Engineer: The target is a bacterial tetratricopeptide repeat protein.

Target sequence: MSVAELYETGFQARCDGKYGYAKMMFESILGQEPNHADAQWQMGLIQGFEGDFDGSIATLQKVVDANPAHIHARYDLGMTQMMLGMDEEACAHFHEVLRQDPSHEKAKQQIAYCG

Starting minibinder sequence: QDRIRRMTLRSKGPSVTVTSEMSEAEVRARVEELLDKVGITIPSMRAFFTEMLTGVLLYKLASDEDGEVVVAQ

Backbone model:
Amino acid sequence: MSVAELYETGFQARCDGKYGYAKMMFESILGQEPNHADAQWQMGLIQGFEGDFDGSIATLQKVVDANPAHIHARYDLGMTQMMLGMDEEACAHFHEVLRQDPSHEKAKQQIAYCG
Amino acid sequence: QDRIRRMTLRSKGPSVTVTSEMSEAEVRARVEELLDKVGITIPSMRAFFTEMLTGVLLYKLASDEDGEVVVAQ
Repeated sequence: MSVAELYETGFQARCDGKYGYAKMMFESILGQEPNHADAQWQMGLIQGFEGDFDGSIATLQKVVDANPAHIHARYDLGMTQMMLGMDEEACAHFHEVLRQDPSHEKAKQQIAYCG
Repeated sequence: QDRIRRMTLRSKGPSVTVTSEMSEAEVRARVEELLDKVGITIPSMRAFFTEMLTGVLLYKLASDEDGEVVVAQ
């Protein structure tokens, strides 16, 4: 399967709650392309769905550090931090999302409640 | 020092308990009820928290244990 086919399959599996299968697909991508940002982002989300919020934050932080323009990962990182009460860190990410994409509606909603 | 966390998995505060007999829709409805109780109303925050907490609870059920999510206040 191509990287694109692996990604689509893994994405659908994650949406279906089949996290083990989703991880197999994204790990196959990372075996071919270790720095594939979207696969790393999805692995970070799955960590959260499995209740490993600290691991999720660590994984998503690596994605945004290596890929500063990856808006989806940065938004999800901020939301996961918000779930854990890391308000300052989360709001900094939402501000950066809006700096890069001023039309980002979800980040606009979050900023309204940032002190 | 105790800041109210918007969503944290802790042993105190309002909670939702799910069982293996519940469908995904029923688990989601219970999560949404919890978010109403703690006042999570911002649409994008509510959507993200609902999806993540529903996923955690469904994952716990698939691991052969009843799930519980507790929000610290």

Analyst: All the structures and binding effects we discuss are computed predictions, not laboratory measurements.

Engineer: What does R6->D, in the binder's first strand, do?

Analyst: Predicted binding is unchanged. Neither arginine nor aspartate keeps a lasting contact with the target, which probably explains why reversing the charge matters so little. The starting design remains the baseline.

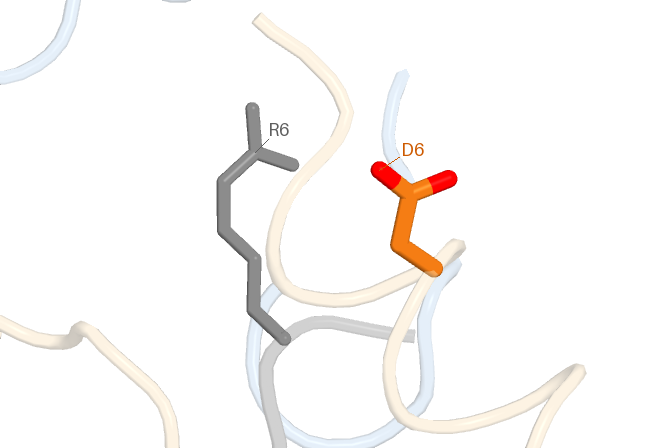
R6->D, with the old side chain in gray and the new in orange; target residues, blue in other close-ups, are too distant to appear. Here and below, any dashes link polar atoms that lie close in one sampled model; only those that persist from model to model count as bonds in the text.

Engineer: And R6->K, which keeps the positive charge?

Analyst: That is predicted to be neutral too. Lysine only grazes target L84, apparently adding nothing useful, so we keep R6.

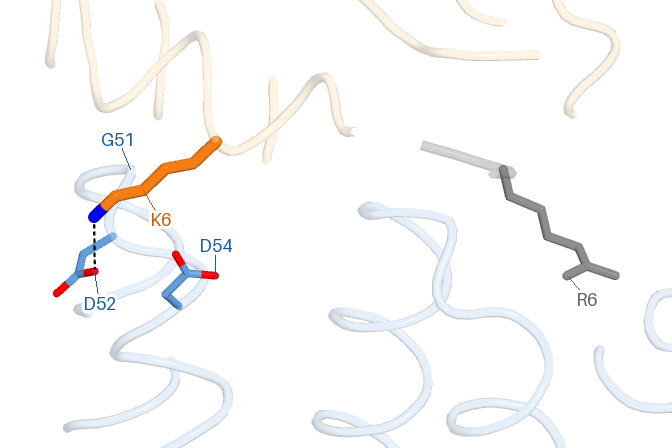
R6->K, shown with target G51, D52 and D54.

Engineer: What about F48->L, in the binder's second helix?

Analyst: Predicted affinity decreases. The phenylalanine rests against target M79 and M83, whose flexible, sulfur-containing side chains generally suit aromatic rings. Leucine may cover that surface less well, but this design cannot be placed reliably on the target, so its contacts are unknown.

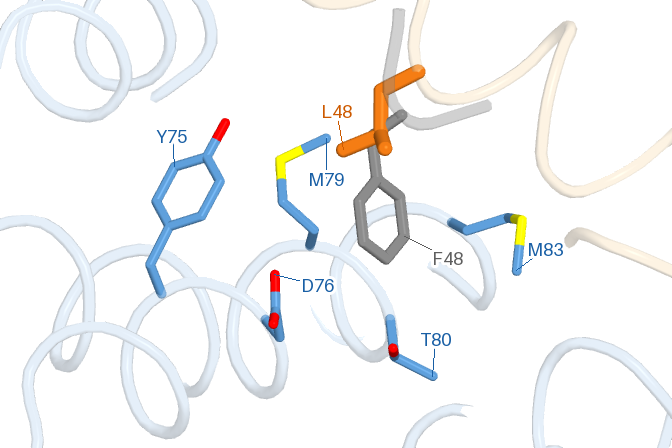
F48->L, with target Y75, D76, M79, T80 and M83.

Engineer: How does M45->R, earlier in that helix, fare?

Analyst: The modelled interaction gets much stronger, and this design becomes the baseline. Methionine lies against target M79, M82 and Q110. Arginine keeps the packing on both methionines and hydrogen bonds to Q110, so a long chain with a polar tip seems to suit this partly polar spot.

Elsewhere, binder V71 now meets target M83, and binder A72 forms a backbone-to-backbone hydrogen bond with that same residue. These may contribute too, although binder F48 loses target M83 and binder M52 loses target F53.

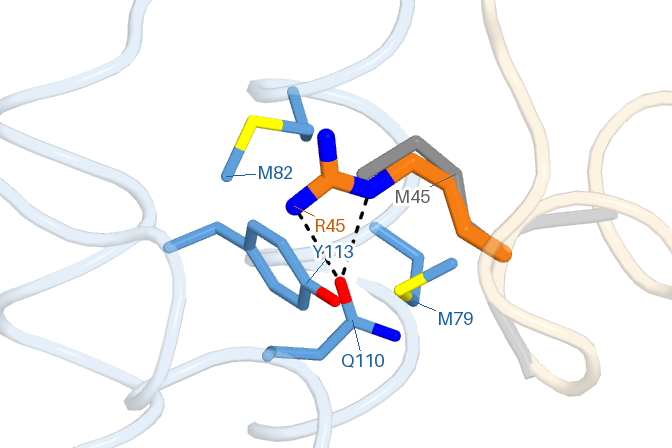
M45->R, with target M79, M82, Q110 and Y113.

Engineer: What happens with V71->D, in the loop at the binder's C terminus?

Analyst: Predicted binding is sharply reduced. Valine sits against target M83, whereas aspartate finds no stable partner. Binder A72 loses its backbone bond and binder I42 leaves target Q109, though binder M52 regains target F53. A charged group is probably a poor match for this hydrophobic patch, and V71 stays.

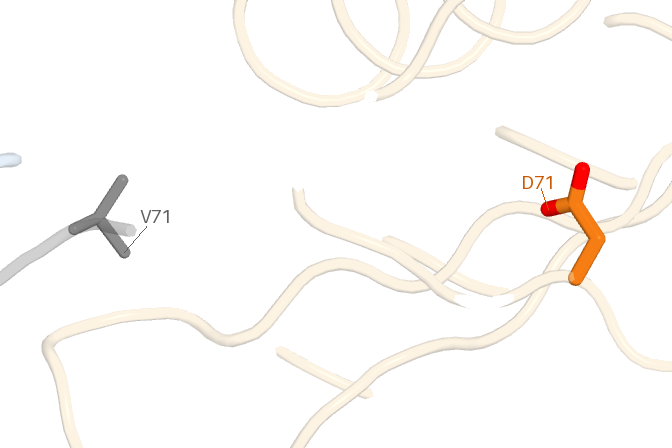
V71->D, with no target residue near enough to be drawn.

Engineer: And Q73->M, at the very end of the binder?

Analyst: It is predicted to impair binding. Glutamine only brushes target L84, and methionine does little more than skim target M83. The cost seems to fall on the neighbours, since binder V71 loses its packing and A72 its backbone bond, both with target M83. We keep Q73.

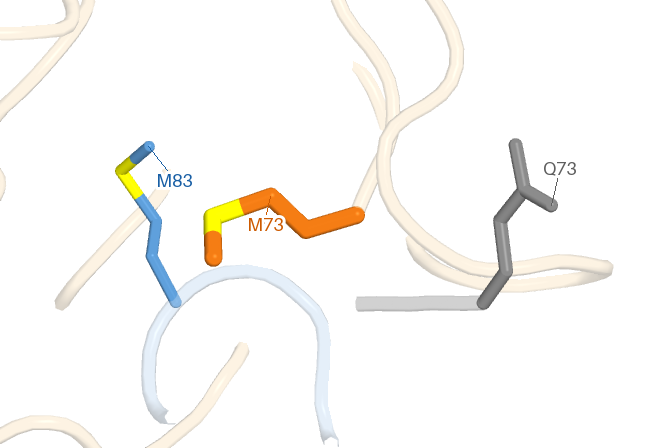
Q73->M, beside target M83.

Engineer: Back in the second helix, what does F49->I do?

Analyst: Predicted affinity decreases steeply. Binder F49 spans target M79, M82 and M83, while isoleucine reaches only M83. The contacts of binder V71 and A72 with that residue also disappear. A shorter, branched side chain likely cannot replace a broad ring across this methionine cluster, so the phenylalanine stays.

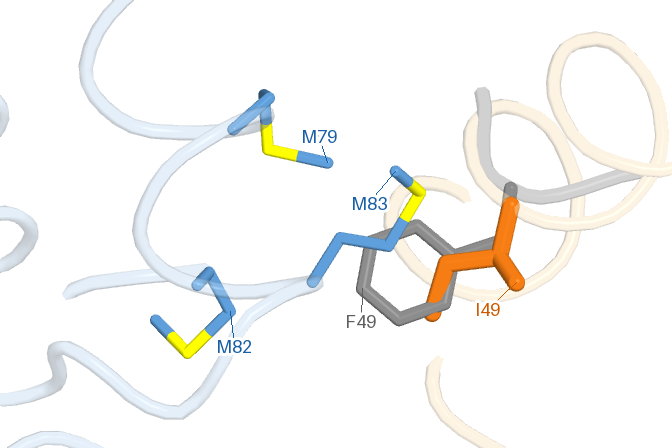
Binder F49->I, with target M79, M82 and M83.

Engineer: How about Y59->K, farther along the helix?

Analyst: The modelled interaction gets weaker. Tyrosine lies against target Y19 and E50. Lysine keeps only E50, with no salt bridge despite the opposite charges, and binder S44 loses its backbone hydrogen bond to target Q109. Aromatic packing appears more useful here than a positive charge, and Y59 is retained.

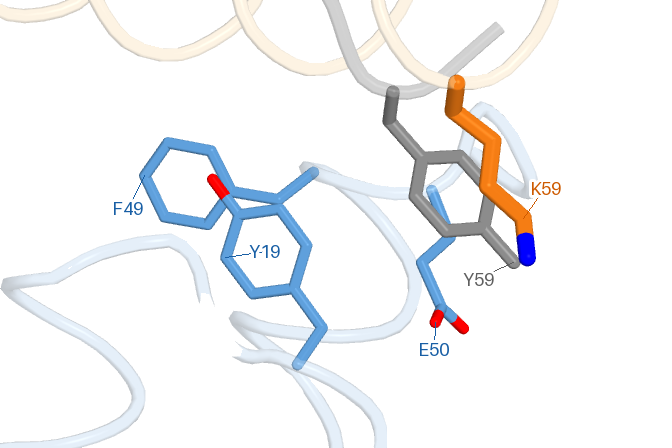
Y59->K, with target Y19, F49 and E50.

Engineer: What comes of R45->Y + L53->F + V71->L, two mutations in the helix and one in the terminal loop?

Analyst: Together they are predicted to be strongly deleterious. In the baseline, binder R45 engages target M79, M82 and Q110, while binder L53 and V71 both lean on target M83. The new design has no dependable bound arrangement. Crowding by bulkier side chains is conceivable, but no single mutation can be blamed, and none is kept.

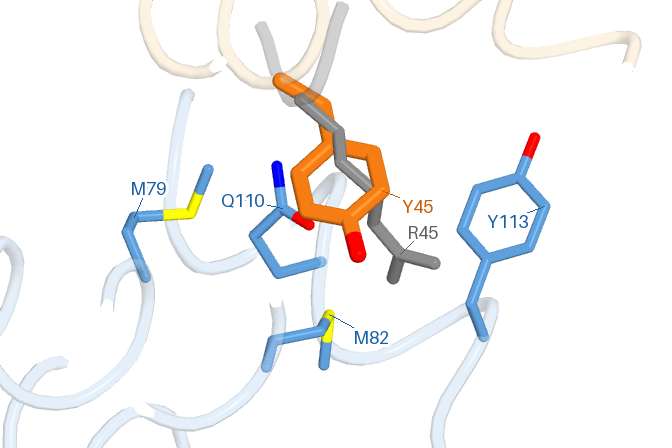
R45->Y from the combined design, with target M79, M82, Q110 and Y113.

Engineer: What does V56->T in the second helix give?

Analyst: Predicted binding is improved, making this the new baseline. Valine contacts target F49, G51 and F53. Threonine is about the same size and still packs against F53, but it also hydrogen bonds to the backbone of target G48 and F49. Its hydroxyl plausibly satisfies polar groups that valine's side chain cannot.

In addition, binder R10 gains a hydrogen bond to the backbone of target M83, binder F48 reaches target D76, and binder V71 reaches target L84. Binder A72 gives up its backbone bond.

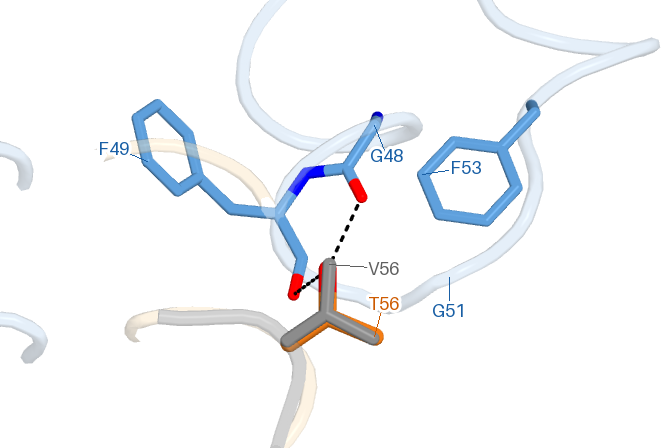
V56->T, with target G48, F49, G51 and F53.

Engineer: Tyrosine has a hydroxyl as well. What about T56->Y?

Analyst: There is a large decrease in predicted affinity. Tyrosine settles against target E50 and G51, abandoning threonine's hydrogen bonds and its contact with target F53. The newly gained contacts of binder R10 and F48 go too. The ring probably carries the hydroxyl too far out to meet the same backbone, so T56 stays.

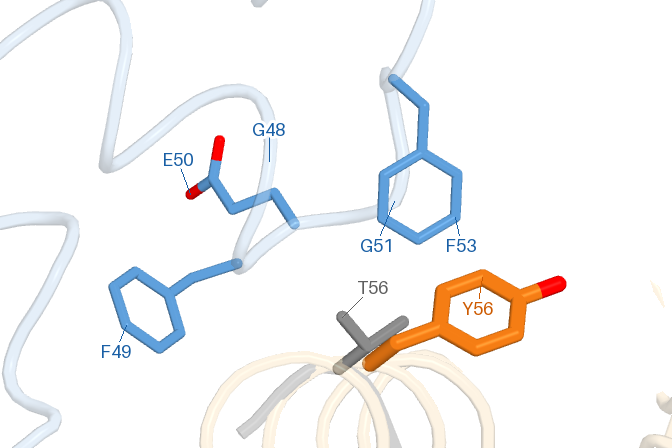
T56->Y, with target G48, F49, E50, G51 and F53.

Engineer: And R10->V + F48->V + A72->T, spread over the first strand, second helix and terminal loop?

Analyst: That design is predicted to impair binding severely, and the baseline stands. Before the change, binder R10 bonds to the backbone of target M83, binder R10 and A72 touch target L84, and binder F48 covers target D76 and M79. Afterwards the binder's placement is too uncertain to read contacts. Losing the ring may matter, as F48->L suggests, but the three effects cannot be separated.

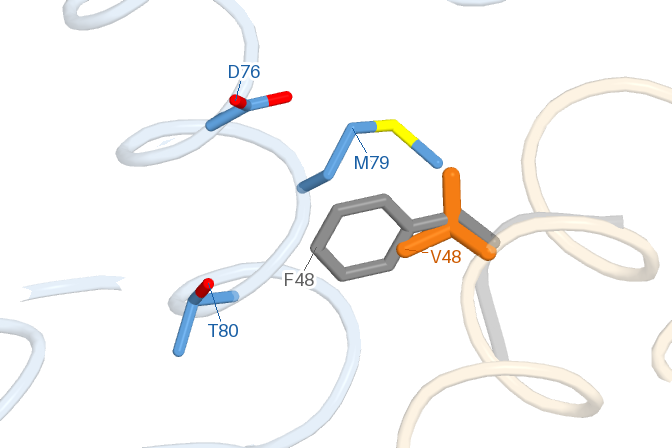
F48->V from the combined design, overlaid on the baseline pose with target D76, M79 and T80.

Engineer: What is the effect of L53->I in the second helix?

Analyst: The modelled interaction gets far weaker. Leucine packs against target M83, which isoleucine scarcely reaches. Binder R10 loses its hydrogen bond, and binder V71 comes away from target F53 and M83. The two side chains are isomers, so shape is the likely cause: isoleucine branches closer to the backbone. We keep L53.

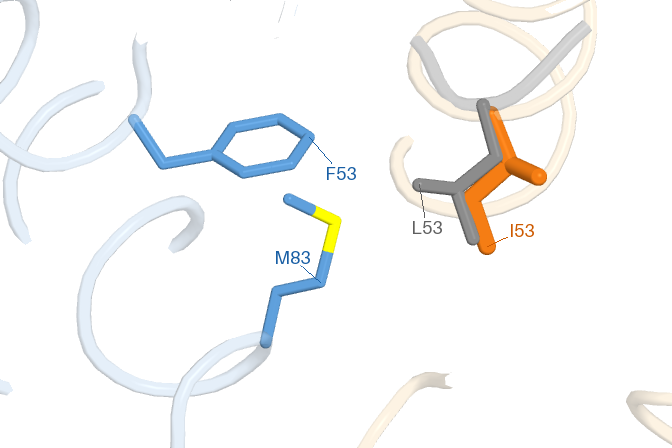
L53->I, with target F53 and M83.

Engineer: How does R45->Y behave on its own?

Analyst: Predicted binding is essentially unchanged, so R45 remains. Like arginine, tyrosine lies on target M79 and M82 and hydrogen bonds to Q110, which may be why it substitutes well. It adds packing on target F94 and Q110, while contacts elsewhere are both gained and lost. This hints that tyrosine alone does not explain the earlier combined result, though the baseline now differs.

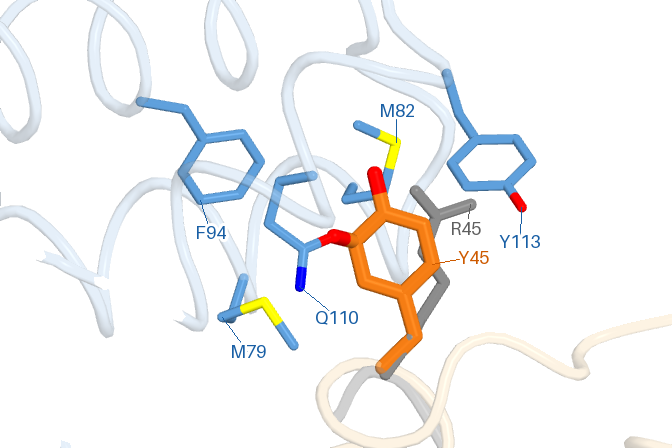
R45->Y, with target M79, M82, F94, Q110 and Y113.

Engineer: What about a larger ring in the helix, F48->W?

Analyst: Predicted binding is reduced. Tryptophan keeps target M79, hydrogen bonds to D76 where phenylalanine only packs, and adds T80 and M83, so the local contacts don't explain the result. However, binder R10 loses its bond to target M83, and binder V71 loses target F53 and M83. The extra bulk may unsettle those contacts, and F48 stays.

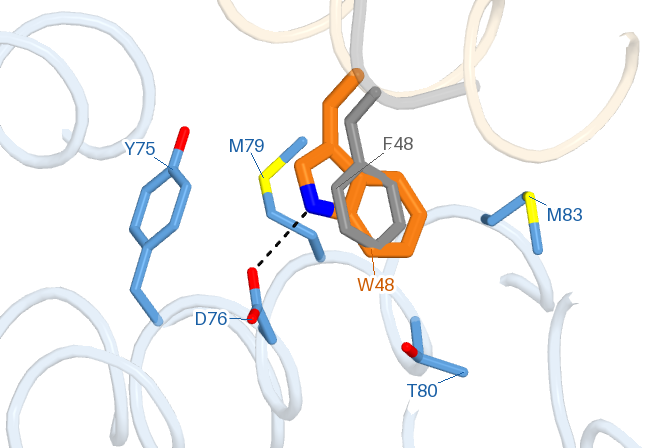
F48->W, with target Y75, D76, M79, T80 and M83.

Engineer: And R45->P?

Analyst: It is predicted to be highly deleterious and is not kept. Proline touches target Q110 and Y113, but lacks arginine's hydrogen bond and its reach to target M79 and M82. Binder S44 and R10 each lose a hydrogen bond, and binder F48 leaves target D76. Proline's short, rigid ring may also disturb the local backbone.

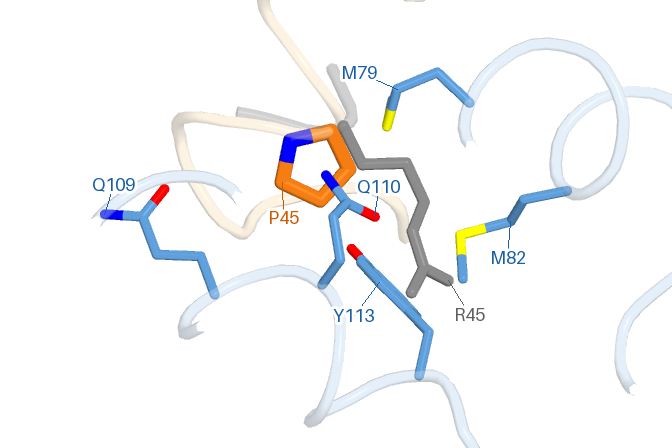
R45->P, with target M79, M82, Q109, Q110 and Y113.

Engineer: What happens with P14->H + R45->M + A47->E, one in the second strand and two in the second helix?

Analyst: Predicted affinity increases, and all three enter the baseline. Binder position 14 has no persistent target contact before or after. Methionine at 45 keeps target M79 and M82 and trades the Q110 hydrogen bond for packing on Y113. Glutamate at 47 forms a salt bridge with target K106, where alanine has no lasting partner.

Binder V69 also gains target F53 and binder A72 recovers its backbone bond, while binder R10 loses its bond and binder V71 leaves target F53. The salt bridge is a plausible contributor, especially as methionine alone fares much worse than arginine in the earlier comparison, but no design isolates it.

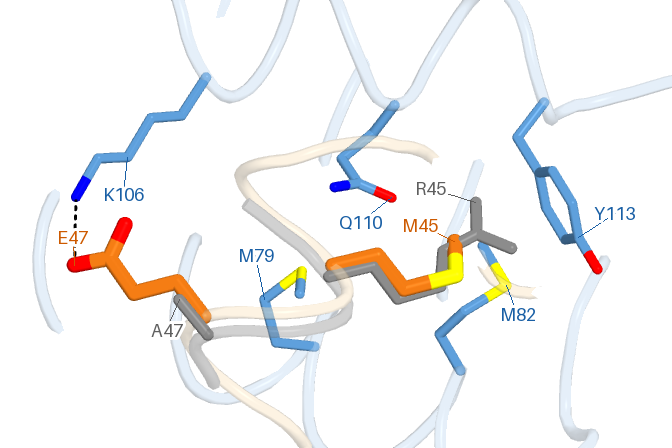
R45->M + A47->E, with target M79, M82, K106, Q110 and Y113.

Engineer: Which design is best overall?

Analyst: That one. It differs from the start by P14->H + A47->E + V56->T, since position 45 is methionine again. Its predicted binding is greatly improved over the starting design, and its interface is modelled with confidence.

Final sequence: QDRIRRMTLRSKGHSVTVTSEMSEAEVRARVEELLDKVGITIPSMREFFTEMLTGTLLYKLASDEDGEVVVAQ

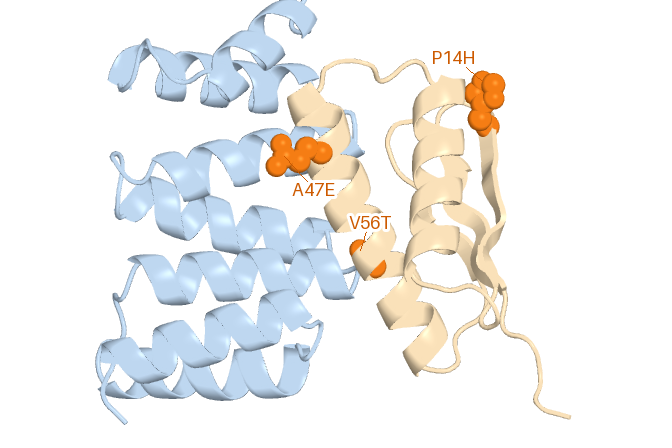
The final complex, with the target in pale blue, the binder in pale orange and side chains that differ from the start as orange spheres.

Engineer: So what does this target want from a binder?

Analyst: The predictions favor a helix that covers target M79, M82 and M83 with closely fitting hydrophobic side chains. On the binder, that means phenylalanine at 48 and 49 and leucine at 53, supported by M52 and by V71 in the terminal loop. Position 45 suits a side chain long enough to reach the methionines. Arginine and tyrosine also bond to target Q110, while methionine serves in the final combination.

Around that core, they favor a small hydroxyl side chain at binder 56 for the backbone of target G48 and F49, and tyrosine at 59 against target Y19 and E50. The best design also pairs binder S44 with target Q109 and Q110, and binder E47 with target K106, though neither is tested alone.

They disfavor aspartate at binder 71, proline at 45, isoleucine at 49 or 53, leucine or tryptophan at 48, tyrosine at 56, lysine at 59 and methionine at 73. Extra contacts at one position need not raise predicted affinity when others are lost across the interface.